Student: The target is a DUF2188 domain-containing protein from Bradyrhizobium.

Target sequence: MTQQYRAYLVGENGVFRSAEAFEASSDSSALAFAKQFTRLGKVEVWQLGRKIAVLESEQSRLLEPTRPTLTRQ

Starting nanobody: QLQLVESGGGLVQAGGSMRLSCAASRNIADSIMGWHRQAPGKQRELVAKILRSPTEYADSVKGRFTISRDNTKNTVYLQMNSLKVEDTAVYYCAALLSDGDKAYWGQGTQVTVSS

Predicted starting complex, target first:
Amino acid sequence: MTQQYRAYLVGENGVFRSAEAFEASSDSSALAFAKQFTRLGKVEVWQLGRKIAVLESEQSRLLEPTRPTLTRQ
Amino acid sequence: QLQLVESGGGLVQAGGSMRLSCAASRNIADSIMGWHRQAPGKQRELVAKILRSPTEYADSVKGRFTISRDNTKNTVYLQMNSLKVEDTAVYYCAALLSDGDKAYWGQGTQVTVSS
Repeated sequence: MTQQYRAYLVGENGVFRSAEAFEASSDSSALAFAKQFTRLGKVEVWQLGRKIAVLESEQSRLLEPTRPTLTRQ
Repeated sequence: QLQLVESGGGLVQAGGSMRLSCAASRNIADSIMGWHRQAPGKQRELVAKILRSPTEYADSVKGRFTISRDNTKNTVYLQMNSLKVEDTAVYYCAALLSDGDKAYWGQGTQVTVSS
């Protein structure tokens, strides 16, 4: 059984950009599907009035430097 | 396809209140609606948004601003209380429709808070 979800693409400071409606069978599959939209920016995933998650932009993830793990020792 | 017209802005003294209205040219019940603002020299920022029941606010306005909508009038409101000089900005109404389209924007209304 599938349910309707929405991916809201937002810019810096939460500025509205666009929306994409899609169907998925669960919250986890909806998040996996919505990850493709993070190339365009930060994505808020919603089902009606329920906010499922905020996915960081792909560019933000690619620009974040690898942290030295030595500080954990 | 969708027109948004803001009203209610103007000059207000710090500590005062003001209510902004955004009239939509069509039904917005299924749209995410929001108020944004842009102060001189700063980037545009989301102030408040509403879809159905949960509302969300920027930290800087929590407890002072309230977003609401009246779907029978296709209108969204921003009630602004305890205004500060830092709230001075052009306020924009925006909508994200459910059909995978770009955001729609109003022309903006100036809010000026004097000390």

All structures and binding effects here come from computation, not measurement.

With residues numbered sequentially along each chain, is the binder mutation K49Y predicted to weaken binding?

Tutor: Yes, greatly. In the parent sequence, K49 of CDR2 rests against the target's F16 and forms a salt bridge with its E44, despite the target's positive K51 nearby. The mutant has no reliable modelled pose. Tyrosine removes the charge and adds a bulky ring, and either could be responsible.

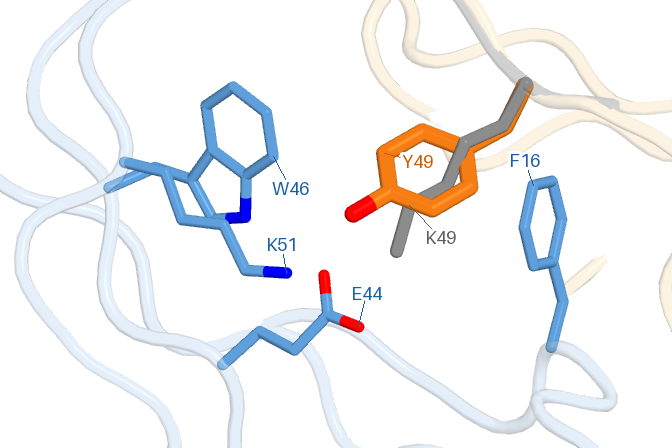
K49Y overlaid on the parent pose, with the old side chain gray, the new one orange, and target F16, E44, W46 and K51 blue. Here and below, any dashes link polar atoms that lie close in one sampled model; a bond that most other predictions lack is treated as absent in the text.

Student: Is predicted binding gained or reduced with A95H?

Tutor: Sharply reduced. A95, in CDR3, only grazes target F16, and with histidine there the binder cannot be placed with confidence. The position may have too little room for a ring.

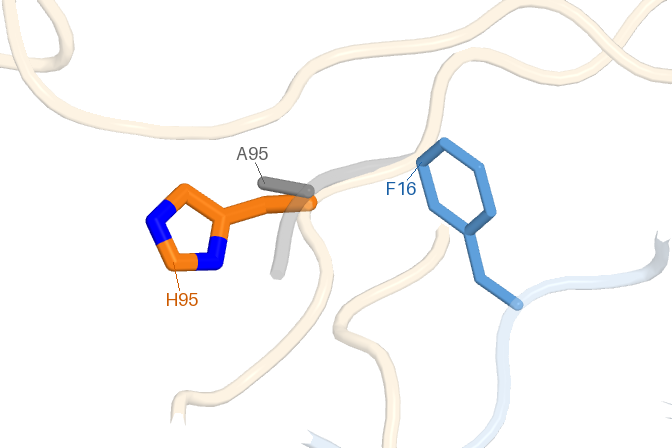
A95H overlaid on the parent pose, with target F16.

Student: Is the L96F mutant expected to bind the target worse?

Tutor: Yes, worse. L96 of CDR3 nestles against the target's Y8, F16 and S18. Phenylalanine is also hydrophobic, but its flat ring may fit there less well than branched leucine. The mutant's pose is too uncertain to confirm that.

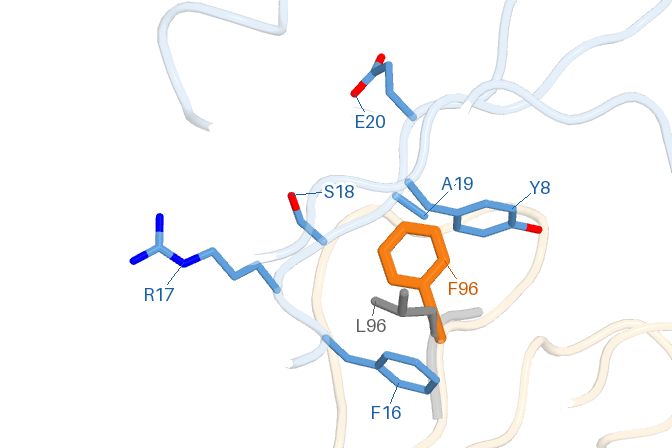
L96F on the parent pose, with target Y8 and F16 through E20.

Student: Does L96Y weaken binding in the model?

Tutor: Yes, severely. Leucine's packing with target Y8, F16 and S18 gives way to a complex with no dependable arrangement. Both aromatic replacements lose, which suggests a problem of shape, and tyrosine's hydroxyl may also be costly to bury.

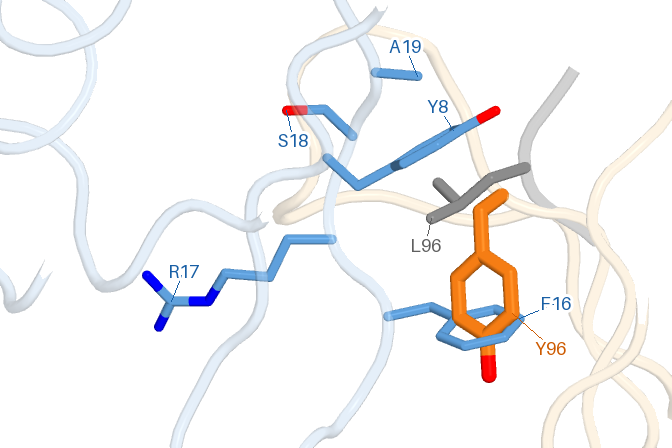
L96Y on the parent pose, with target Y8 and F16 through A19.

Student: Is binding gained or reduced with L97W?

Tutor: Reduced, by prediction. L97 in CDR3 makes only glancing contact with target A19, and the mutant's placement is uncertain. So small a contact does not explain the loss, though tryptophan might disturb the loop's shape.

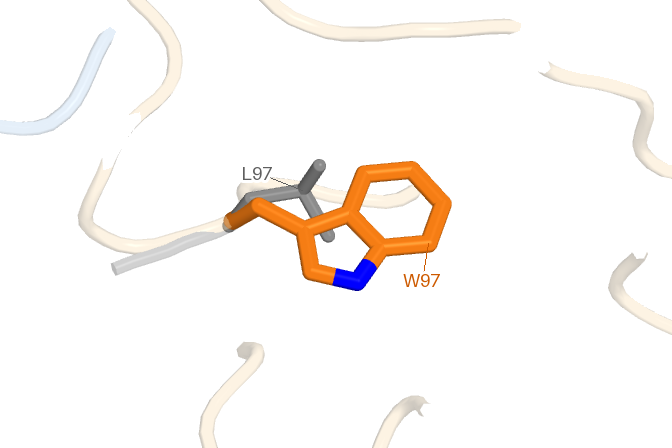
L97W, with no target residue near enough to draw.

Student: Should we expect the K49F mutant to bind worse?

Tutor: Yes, far worse. Phenylalanine cannot replace lysine's salt bridge to target E44, and no convincing pose emerges. Since it fares badly just as tyrosine does, the lost charge or the ring's bulk is a likelier cause than tyrosine's hydroxyl.

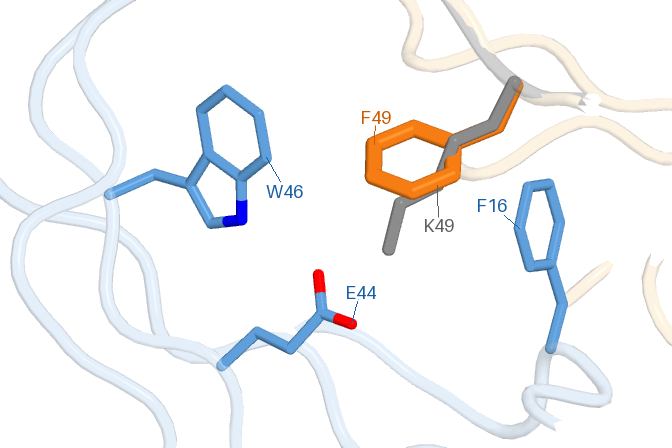
K49F on the parent pose, with target F16, E44 and W46.

Student: Does P54S weaken binding?

Tutor: No, it is predicted to strengthen it greatly, and this mutant becomes the parent sequence. Both proline and serine at this CDR2 position lie against target W46. Elsewhere, binder R52 gains packing with target L48, while framework W105 loses its packing with target F16. Proline restricts the backbone, so serine may let the loop settle more comfortably on the target.

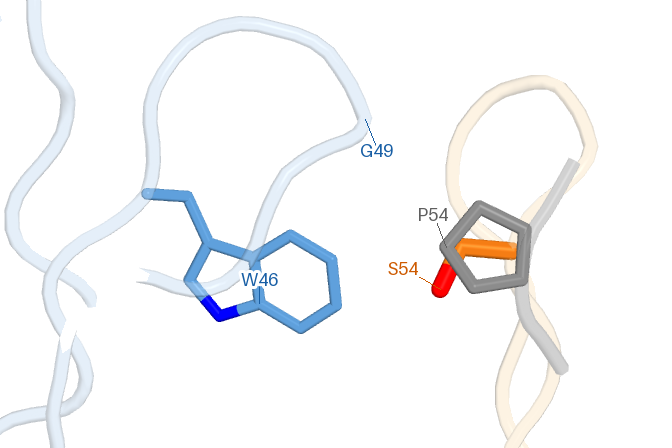
P54S, with target W46 and G49.

Student: On that parent sequence, is binding gained or reduced with S98L?

Tutor: Reduced, in the model. S98 of CDR3 brushes the target's R6 and A21, whereas leucine packs against R6. The contact is closer, but a greasy side chain is probably a poor partner for arginine's charged end.

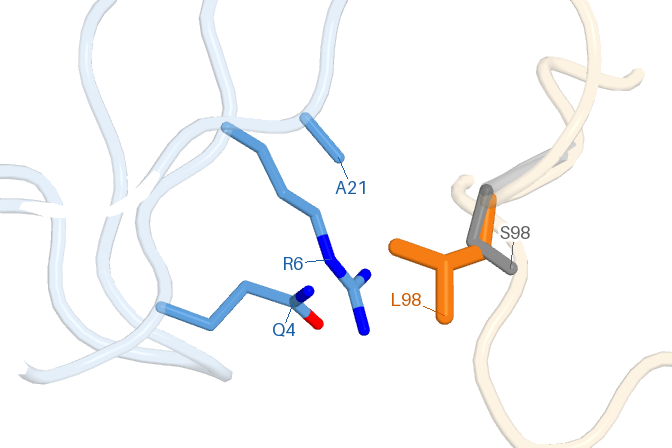
S98L, with target Q4, R6 and A21.

Student: Is the D101T mutant going to bind the target worse?

Tutor: No, it is predicted to bind about equally, so the parent sequence stays. D101 in CDR3 lightly touches target R17, S18 and A19, and threonine still skims the last two. The aspartate's charge seems to contribute little.

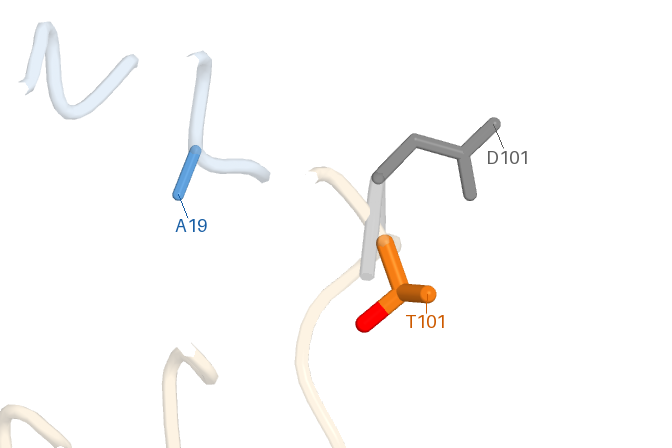
D101T, with target A19.

Student: Does K102V weaken computed binding?

Tutor: Yes, by a wide margin. K102 of CDR3 has only faint contact with target R17 and S18, yet the mutant has no trustworthy pose. Those contacts do not account for the drop. Perhaps the loop needs a long or positive side chain here.

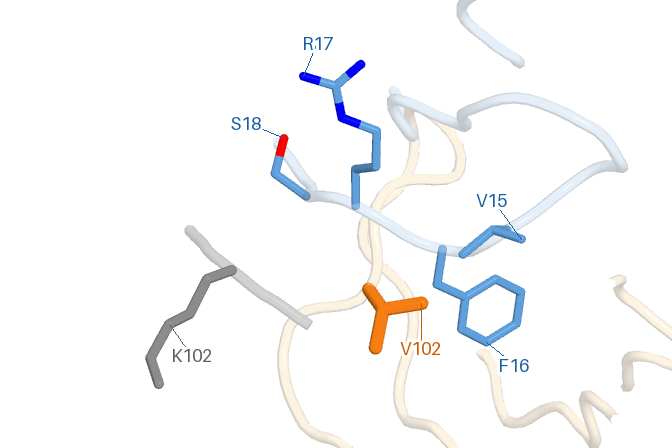
K102V on the parent pose, with target V15 through S18.

Student: With S54 now in the binder, is binding gained or reduced with L96F?

Tutor: Greatly reduced, the prediction says. This time there is a pose to inspect: phenylalanine keeps leucine's contacts with target Y8, F16 and S18 and adds R17, while binder W105 regains target F16. The contacts alone give no reason for the loss, though fitting the ring may strain the interface. Touching more of the target need not make a better design.

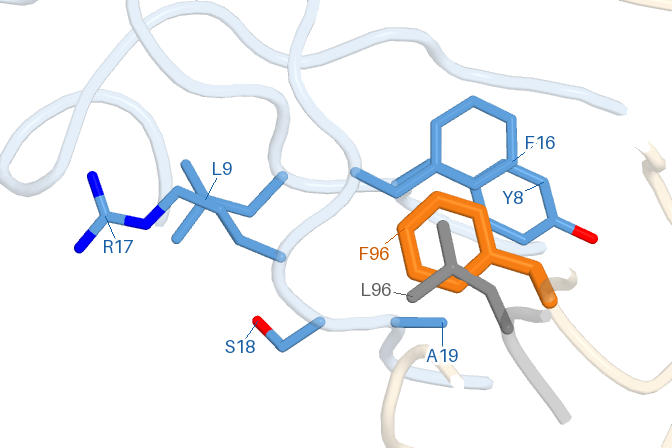
L96F, with target Y8, L9 and F16 through A19.

Student: Is the K102R mutant expected to bind worse?

Tutor: No, about equally, and the mutation is not kept. Arginine grazes target R17 and S18 as lysine does. Nearby, binder S98 and D99 gain packing with target R6 and A21 respectively, and binder G100 gains a backbone hydrogen bond with target A19, while binder A103 stops packing against target R17. Set beside valine, this supports a preference for a long, positive residue.

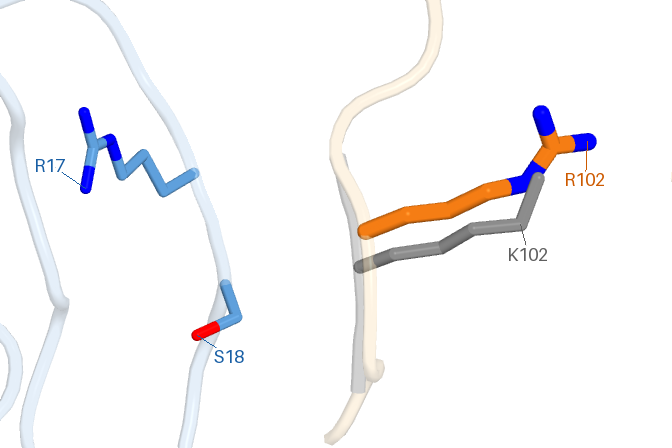
K102R, with target R17 and S18.

Student: Does A103W weaken predicted binding?

Tutor: Yes, drastically. A103 in CDR3 sits against target F16 and R17, and its backbone hydrogen-bonds to that of R17, on a target strand. The mutant cannot be positioned reliably. Backbone pairing needs a close approach, which tryptophan plausibly obstructs.

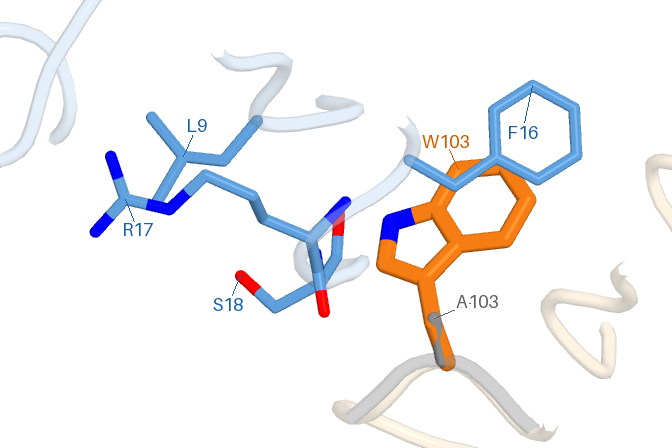
A103W on the parent pose, with target L9, F16, R17 and S18.

Student: Is modelled binding gained or reduced with R52S?

Tutor: Reduced. R52 of CDR2 lies against the target's loop residues L48 and G49, while serine scarcely reaches G49. Arginine's long side chain offers packing surface as well as charge, and losing that surface is the likely cost.

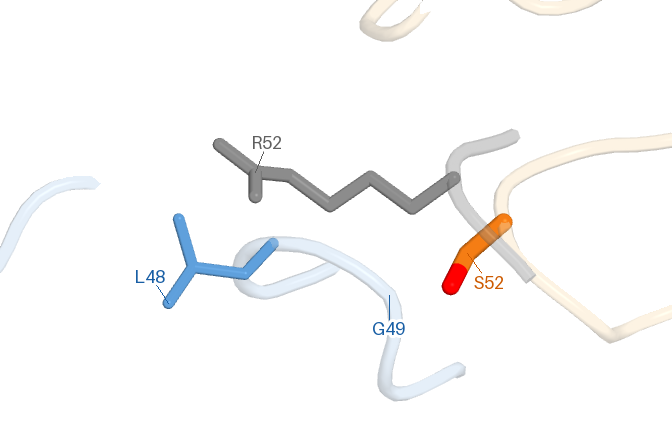
R52S, with target L48 and G49.

Student: Is the G34R mutant going to bind the target worse?

Tutor: Yes, far worse by prediction. G34 in CDR1 just touches target F16, and arginine leaves the complex without a credible pose. Having no side chain, glycine may leave space for that ring, which a long, charged residue would crowd.

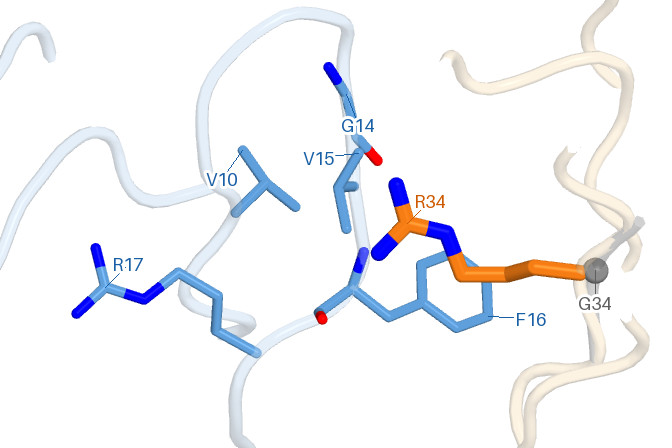
G34R on the parent pose, with target V10 and G14 through R17.

Student: Does S98D weaken binding?

Tutor: No, it strengthens predicted binding and joins P54S in the parent sequence. Where serine only brushes target R6 and A21, aspartate packs against R6, forms a salt bridge with it, and hydrogen-bonds to it through its own backbone. Binder G100 also gains a backbone bond with target A19. Against that, binder D99 comes near the like-charged target E20, and binder A103 loses packing with target R17. Leucine also reaches R6 but loses, so the complementary charge probably makes the difference.

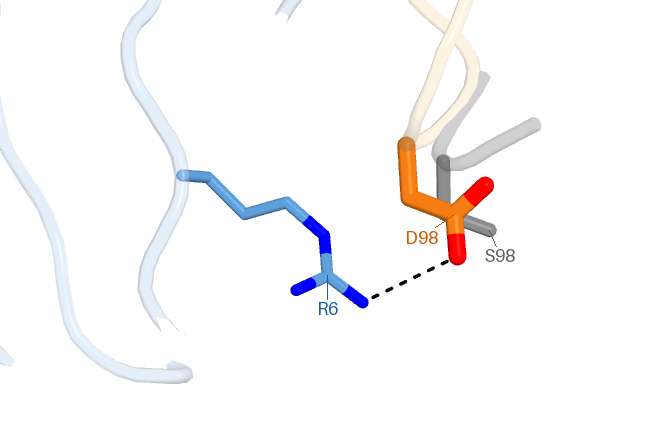
S98D, with target R6.

Student: Is binding gained or reduced with I32L?

Tutor: Gained, in the prediction, so the parent sequence takes this mutation too. Either residue at this CDR1 position packs against target Y8 and F16. In CDR3, D101 gains a backbone hydrogen bond with target A19, and A103 recovers its packing with target R17. Leucine differs from isoleucine only in where it branches, which may seat the binder better against the two rings.

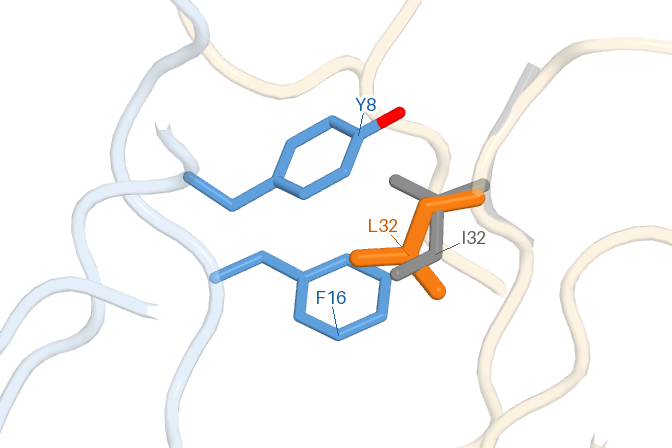
I32L, with target Y8 and F16.

Student: Is the E56W mutant expected to bind worse?

Tutor: Yes, much worse. E56 of CDR2 packs against target K51 and forms a salt bridge with it, whereas tryptophan holds no consistent contact with the target. That pairing apparently outweighs any repulsion between the glutamate and the target's nearby E44.

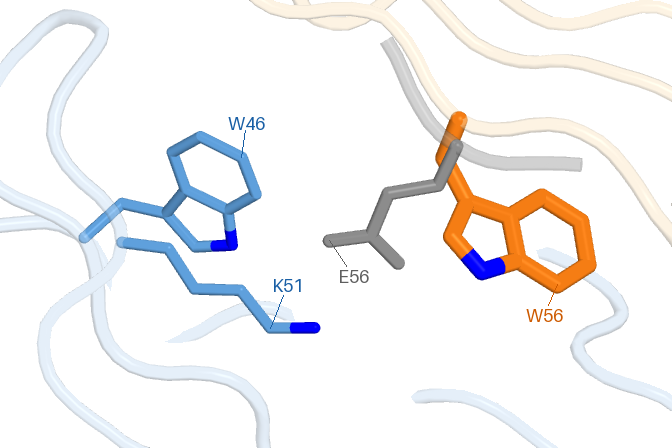
E56W, with target W46 and K51.

Student: Which design ranks highest overall?

Tutor: The I32L/P54S/S98D mutant, which has a confidently modelled interface and is predicted to bind far better than the starting nanobody.

Its sequence: QLQLVESGGGLVQAGGSMRLSCAASRNIADSLMGWHRQAPGKQRELVAKILRSSTEYADSVKGRFTISRDNTKNTVYLQMNSLKVEDTAVYYCAALLDDGDKAYWGQGTQVTVSS

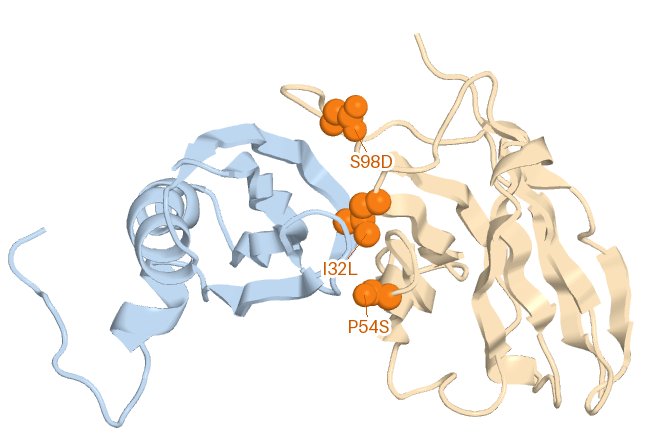
The whole final complex, with the target pale blue, the binder pale orange, and the I32L/P54S/S98D side chains as orange spheres.

Student: What does this target want from a binder?

Tutor: The predictions favor a close fit around the target's F16 and Y8. Binder L32 and L96 contact both rings, and leucine is the best residue tried at each. Binder H36, L46, K49, A94 and A103 also surround F16, while framework R44, E45 and W105 cover the target's neighboring N13 and V15. CDR3 adds backbone hydrogen bonds, from G100 and D101 to target A19 and from A103 to target R17.

Around that core, they favor complementary charges: binder K49 for target E44, binder E56 for target K51, and binder D98 near target R6, although in the final model that last pair shows only its hydrogen bond. In CDR2, they prefer serine to proline at 54, beside target W46, and arginine to serine at 52, against target L48 and G49. Binder position 101 tolerates threonine, and 102 accepts lysine or arginine.

They disfavor bulky replacements for the binder's small G34, A95 and A103, the aromatic residues tried at 49, 56, 96 and 97, leucine at 98, and valine at 102. On this surface, matching shape and charge is predicted to serve better than adding hydrophobic bulk.